Redesigning a helical minibinder against an anti-sigma factor antagonist

The target is an anti-sigma factor antagonist from Actinophytocola, and the sequence used here may be a single domain of it. Proteins of this class bind anti-sigma factors and so help free sigma factors for transcription.

Target sequence: MVVHIEREIHDFVVLTRVHGELDHDSLDQLRRAFATALALATPPFPLVVDLDGVTFLTSAGLNELYLTDQRARARGVDLRIVATRREVLRPMEITRLTDLLDVRETLQDALSTAVTAKQP

The binder is an 88-residue minibinder built almost entirely of helices.

Starting binder sequence: NKIKKKLKKLLKKAKKIEKKIRESDSDDEDEDILLFYLIDMFQNLIEDLDEDFLNFLKIILKRVNVEGEYFKEQKEEFEEFVEIMEEQ

Predicted structure:
């Protein structure tokens, strides 16, 4: 199955939007997109990954999200994940990744920079 | 070998759970969903022998160490598989 990945930049926030299934076959494409997004990220502004277009998430996808968060932390970048679909949220909850990752309910909330942009 | 035979049985179970997940059933069986993801993680580890994936599996197994006979039994089974894989 073909995954479709888009990148947008909103006021220094790099947004990566993912559509389709996140599995072993899409892993290389996903990894490259996240690496590029992280390279473009500008602290203190967050890196946002929108998963609301994802229809199924396997362990390969979960691992890549976890690794991207680790890489972001190493660079001082906050990763925010937009996920409302059961197919994405439930696997993250069951594996307890929602305790480790910053999951937001809306893209608007994830893109919000009022707190990070205003504080010296 | 023994690991592949056990995995084959578990894969049949995982396919049934995957169908339930994809059909958008209101399913509150956390144990089945967890079992699916543990089996999927282990399958990926066997196919690629990826150190990052082995470490990810260990992290998940440590975090799902909740009280409960079902989870305890499944966790012990997967910890045994991890030990076998580390000896490879």

Everything said here about structure and binding is computed; none of it was measured in a laboratory.

The site on the target has a greasy centre and a charged rim. One wall is the stretch from Phe56 to Leu67, which starts as a loop and continues as a helix presenting Ser59, Leu62, Asn63 and Tyr66. The other runs from Arg86 to Leu100, with Ile94, Thr95 and Leu97 offering hydrophobic or small surfaces and Arg86, Arg90, Arg96 and Asp99 supplying charge. In the starting model, the binder's second helix lay along both walls, with Tyr37 packed among Leu57, Leu62 and Pro91 and Asp40 hydrogen-bonded to Ser59. Its third helix placed Phe56 against the target's Leu62, Tyr66 and Leu97, and Arg63 beside the target's Asp99. The first helix touched mainly the target's Phe56.

1. The first trial made the mutation p.Ile60Thr in the binder's third helix. Ile60 had packed against Thr95 and Leu97 of the target. The variant was a better predicted binder than the starting design and became the parent. Thr60 kept its contact with Thr95 but gave up Leu97, as did the binder's Phe56, while the binder's Tyr37 gained Thr95. A smaller, partly polar side chain probably suits the neighbourhood of a threonine, even at the cost of some greasy contact.

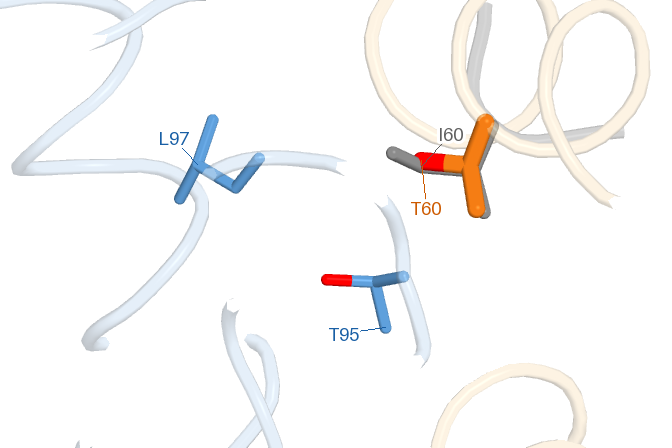
Close-up of p.Ile60Thr, with the old side chain in gray, the new one in orange and the target's Thr95 and Leu97 in blue. The close-ups each come from a single predicted structure, whose polar contacts are dashed; only those that persist from model to model count as bonds in the text.

2. The next mutation was p.Arg22Met, in the first helix. Arg22 of the parent formed a salt bridge with the target's Glu21 and packed on its Phe56. With methionine there, the modelled interaction became far weaker, and the parent was retained. The binder shifted in its site and Met22 made no lasting contact with the target. Contacts from the binder's Glu18, Tyr37 and Asp48 disappeared too. Methionine has no charge with which to answer Glu21, which probably contributed.

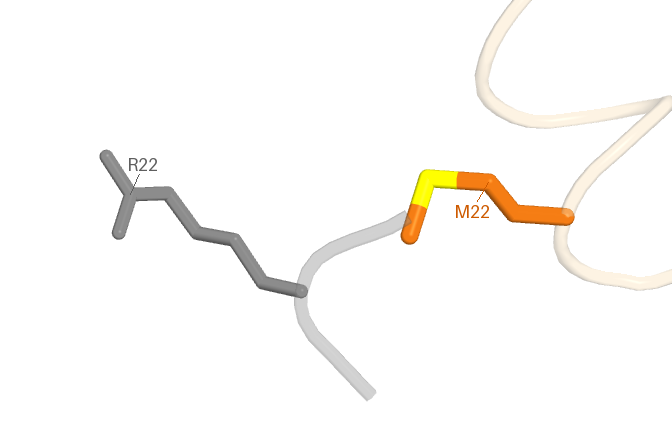
Close-up of p.Arg22Met, with the old binder laid onto the new pose; no target residue is close enough to be drawn.

3. This trial tested p.Asp48Ser, in the loop between the second and third helices. In the parent, Asp48 hydrogen-bonded to the target's His24. The serine variant was a poorer predicted binder, so the parent stood. Ser48 did not hold on to His24, and the first helix lost its contacts through Glu18 and Arg22. Serine is shorter and uncharged, so it may simply fail to reach or attract the histidine.

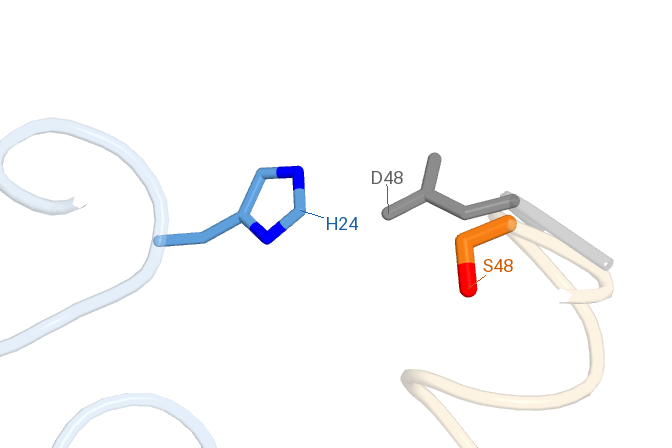
Close-up of p.Asp48Ser, with the target's His24 drawn.

4. Met41, in the second helix, was replaced in p.Met41His. The methionine packed on the target's Ser59, and its backbone hydrogen-bonded to the same residue. The modelled interaction got much weaker, and the mutation was dropped. The prediction no longer settled on a trustworthy placement for the binder, so there are no new contacts to interpret. Histidine's ring is more polar and differently shaped, and it may not fit where a flexible, greasy side chain had been.

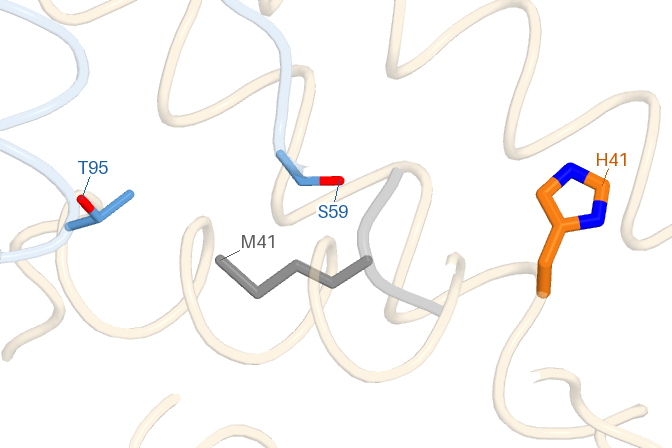
Close-up of p.Met41His, with the variant laid onto the earlier design's pose and the target's Ser59 and Thr95 drawn.

5. The mutation p.Ser24Met fell near the end of the first helix. Ser24 used its backbone to hydrogen-bond to the target's Arg86. The methionine variant was a poorer predicted binder, and the parent stayed in place. Met24 only grazed Arg86 and Glu87, and the binder's Phe53 lost its packing on Ser59. Between two charged residues, a long hydrophobic side chain probably has little to gain.

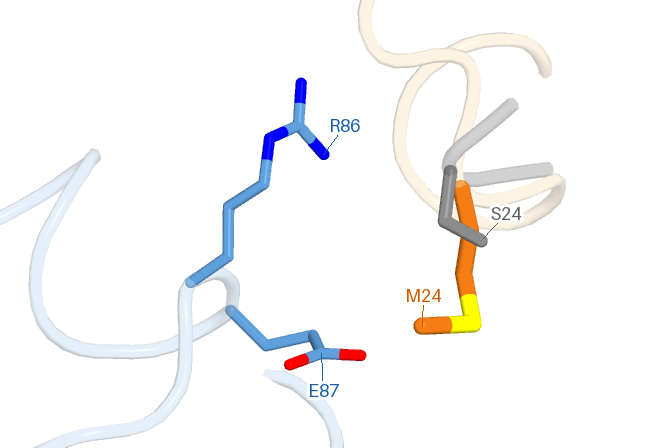
Close-up of p.Ser24Met, with the target's Arg86 and Glu87 drawn.

6. In p.Arg63Val, the change came at the end of the third helix. Arg63 of the parent packed on the target's Arg96 and Leu100, and in the starting model it had also formed a salt bridge with Asp99. The predicted binding fell sharply, and the parent was kept. The model could not place this variant reliably. Valine is short and uncharged, so it can neither span the same surface nor pair with Asp99.

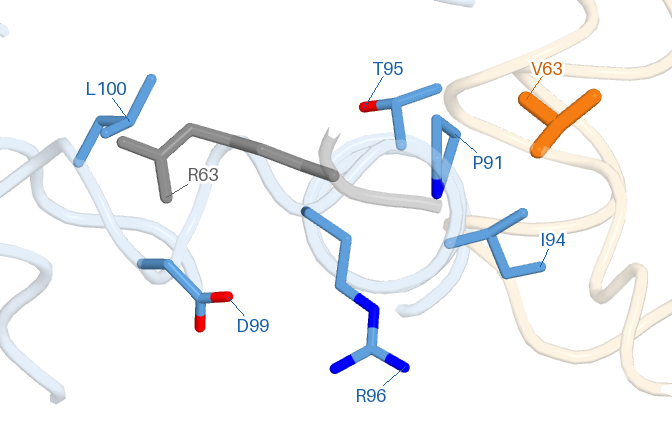
Close-up of p.Arg63Val, with the variant laid onto the earlier design's pose and the target's Pro91, Ile94, Thr95, Arg96, Asp99 and Leu100 drawn.

7. The same position was tried again with p.Arg63His, replacing the arginine that lay over the target's Arg96 and Leu100. This variant too was a far poorer predicted binder than the parent, which remained unchanged. Once more the predicted placement was too uncertain to read contacts from. Histidine is polar and can carry a charge, but it is shorter than arginine and often neutral, so it is probably an inadequate stand-in.

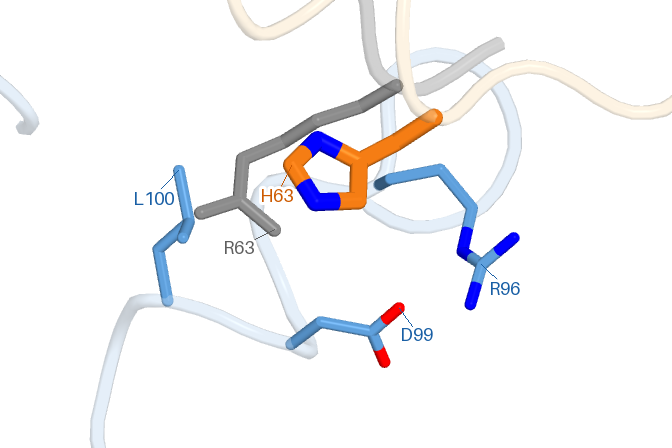
Close-up of p.Arg63His, with the target's Arg96, Asp99 and Leu100 drawn.

8. The mutation p.Asp52Asn swapped an acid for its neutral, similarly sized amide at the start of the third helix. Asp52 had packed on the target's Leu67. The modelled interaction got stronger, and this variant, which still carried Thr60, became the new parent. Asn52 kept the contact with Leu67. Elsewhere, the binder's Asp48 now packed on His24, while Phe53 lost Ser59. Removing a charge that sat against a hydrophobic leucine is a plausible reason for the gain.

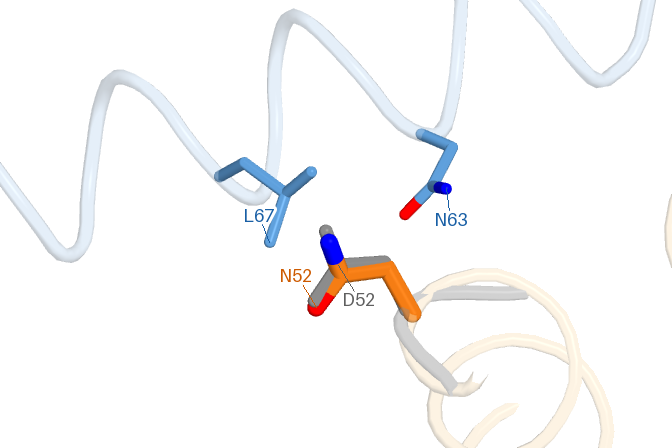
Close-up of p.Asp52Asn, with the target's Asn63 and Leu67 drawn.

9. With p.Asn44Arg, a long charged residue entered the second helix. Asn44 had hydrogen-bonded to the target's Ser59. The variant was a much poorer predicted binder, and the parent held. Arg44 reached the target's His24 instead, hydrogen-bonding to it and packing on it, while Asp48 lost its own contact there. Phe53 regained Ser59. New contacts did not make up for the change; arginine's bulk and charge may be poorly accommodated where a compact amide had met a serine.

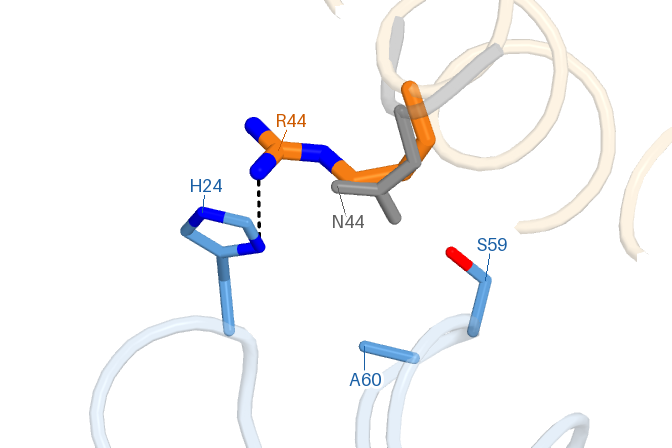
Close-up of p.Asn44Arg, with the target's His24, Ser59 and Ala60 drawn.

10. Arg63 was now changed in p.Arg63Asn. In the current parent it packed on the target's Arg96 and Leu100 and formed a salt bridge with Asp99. Predicted binding was again far weaker, and the parent was unchanged. Asn63 still packed on Arg96 but lost Leu100 and Asp99, and the binder's Asp48 let go of His24. Asparagine is polar but short and neutral, which suggests that polarity alone does not replace arginine's reach and charge.

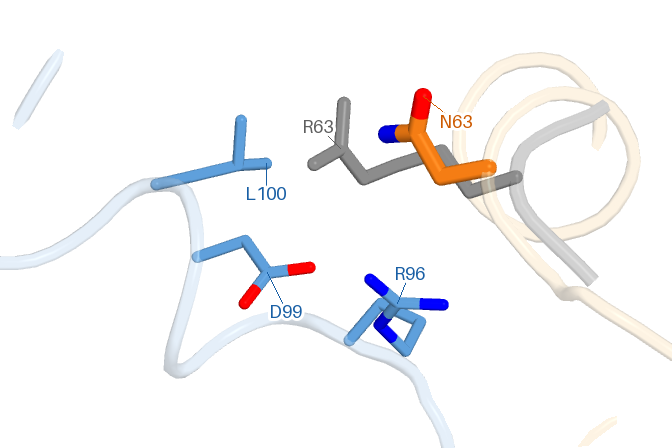
Close-up of p.Arg63Asn, with the target's Arg96, Asp99 and Leu100 drawn.

11. The mutation p.Glu86Leu lay near the end of the fourth helix, where Glu86 had no steady contact with the target. The leucine variant was nonetheless a poorer predicted binder, and the parent carried on. Leu86 did not touch the target either, and the binder's Asp40 even gained a backbone hydrogen bond to Ser59. The contacts do not explain the decline.

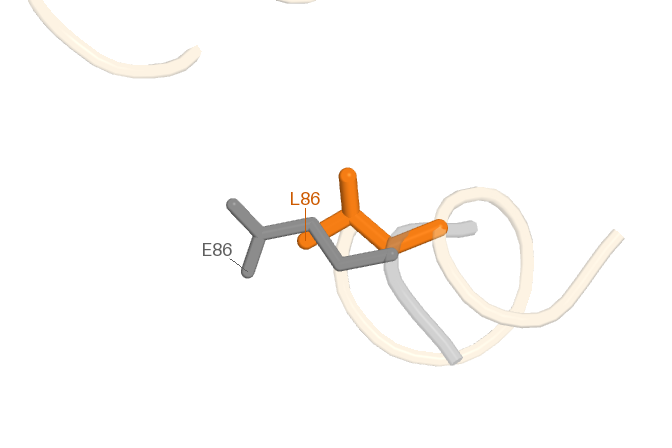
Close-up of p.Glu86Leu; no target residue is close enough to be drawn.

12. Next came p.Glu67Lys, a reversal of charge in the loop leading to the fourth helix. Glu67 made no steady contact with the target. The modelled interaction became far weaker, so the mutation was not kept. Lys67 also stayed clear of the target, yet the binder as a whole adopted a different pose. Why a residue away from the interface should have this effect cannot be read from the contacts.

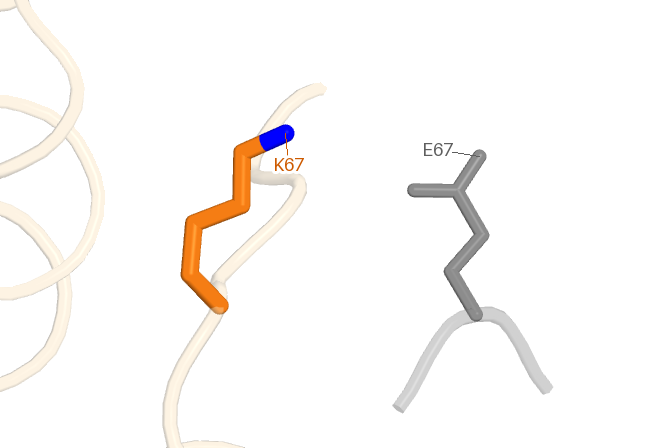
Close-up of p.Glu67Lys, with the old binder laid onto the new pose; no target residue is close enough to be drawn.

13. In p.Ile21Ala, a first-helix side chain was cut back. Ile21 made only a light contact with the target's Phe56. The alanine variant was a far poorer predicted binder, and the parent was left as it was. Ala21 no longer met the target, and Asp48 lost His24, though the backbone of the binder's Asp28 gained a hydrogen bond to Arg90. Alanine offers less greasy surface to a phenylalanine, but so light a contact hardly accounts for so large a drop.

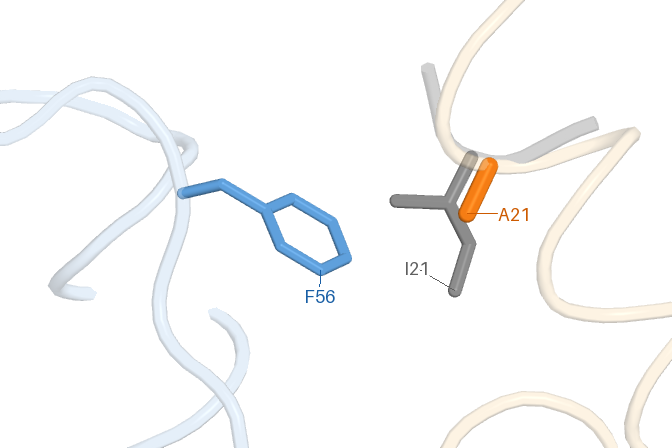
Close-up of p.Ile21Ala, with the target's Phe56 drawn.

14. The mutation p.Phe56Ile altered the centre of the third helix. The binder's Phe56 packed on four target residues: Leu62, Asn63, Tyr66 and Leu97. Predicted binding dropped steeply, and the parent kept its phenylalanine. No dependable pose emerged for the variant. Isoleucine is hydrophobic too, but it is smaller and lacks an aromatic ring, so it probably fills this pocket less well.

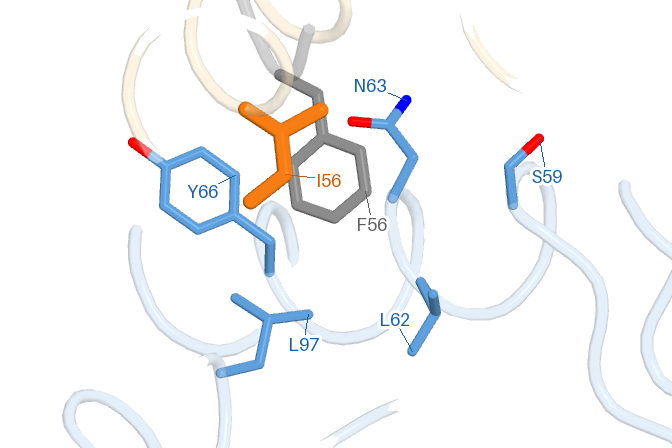
Close-up of p.Phe56Ile, with the target's Ser59, Leu62, Asn63, Tyr66 and Leu97 drawn.

15. Position 24 was revisited with p.Ser24Glu. In the current parent, Ser24 made only a marginal contact with the target's Arg86. Despite the chance of pairing an acid with that arginine, the variant was a far poorer predicted binder, and the parent stayed. Glu24 made no steady contact. Phe53 regained Ser59, but Glu18 and Arg22 lost their contacts with Phe56 and Glu21. Like methionine, glutamate is larger than serine, so size may matter here more than charge.

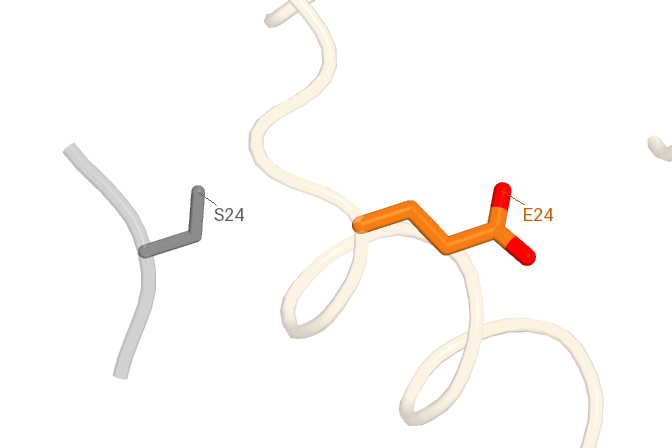
Close-up of p.Ser24Glu, with the old binder laid onto the new pose; no target residue is close enough to be drawn.

16. The mutation p.Val64Leu made a small hydrophobic enlargement just after the third helix. Val64 lightly touched the target's Ile94. The leucine variant was a poorer predicted binder, and the parent was retained. Leu64 still only brushed Ile94, and now Arg96 as well. The extra bulk won no firm contact, and it may sit awkwardly beside the arginine.

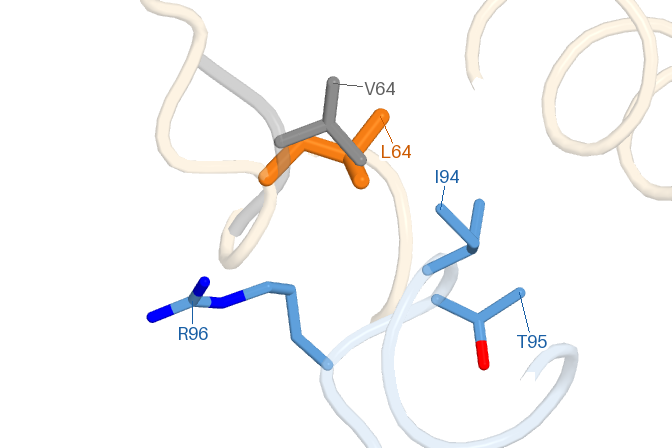
Close-up of p.Val64Leu, with the target's Ile94, Thr95 and Arg96 drawn.

17. The mutation p.Leu35Ala trimmed a second-helix side chain that had no steady contact with the target. The alanine variant was a better predicted binder and replaced the parent. Ala35 did not touch the target either. Phe53 regained its packing on Ser59, while Glu18 and Arg22 in the first helix lost Phe56 and Glu21. The contacts alone do not explain the improvement, since more were lost than gained.

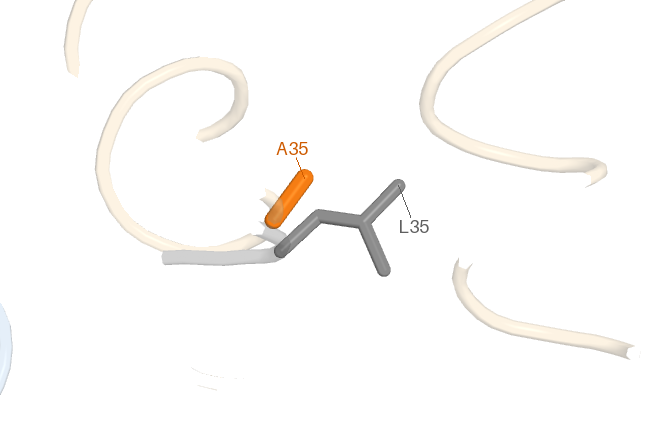
Close-up of p.Leu35Ala; no target residue is close enough to be drawn.

The best design overall was this last variant, which combined p.Ile60Thr, p.Asp52Asn and p.Leu35Ala. It was a far better predicted binder than the starting design, and its interface was modelled with confidence.

Final binder sequence: NKIKKKLKKLLKKAKKIEKKIRESDSDDEDEDILAFYLIDMFQNLIEDLDENFLNFLKITLKRVNVEGEYFKEQKEEFEEFVEIMEEQ

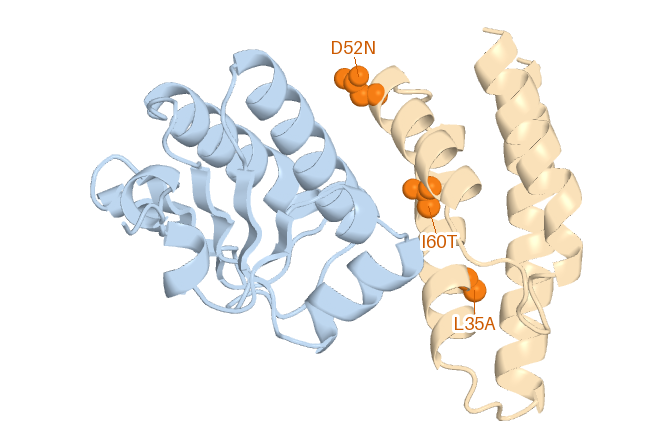
The whole final complex, with the target in pale blue, the binder in pale orange and the side chains that differ from the start as orange spheres.

What the predictions favor for this target is a binder whose second and third helices carry the interface. At position 56, they favor a large aromatic side chain to fill the pocket formed by the target's Leu62, Asn63, Tyr66 and Leu97; isoleucine was not enough. At position 63, they favor arginine, which covers Arg96 and Leu100 and pairs with Asp99. Valine, histidine and asparagine all did much worse there. Tyr37 and Asp40 held the target's Leu57 and Ser59 in the final model, but neither was mutated, so their importance is inferred from contacts alone.

Around Ser59, the predictions favor keeping Met41 and the compact, neutral Asn44. Near Thr95 and Leu67, threonine at position 60 and asparagine at position 52 were preferred to the original isoleucine and aspartate. Acidic residues facing the target's arginines also look suitable: in the final model, Glu29 paired with Arg86 and Asp30 with Arg90. Yet Ser24 shows that adding an acid near an arginine is not enough, and both larger replacements there were unfavorable.

The first helix is harder to judge. Changes at Ile21 and Arg22 were costly, yet the final design lost that helix's steady contacts and was still predicted to bind better. Its residues may matter for more than direct contact. Likewise, Leu35, Glu67 and Glu86 changed the outcome without touching the target, so positions outside the interface should not be assumed free to vary.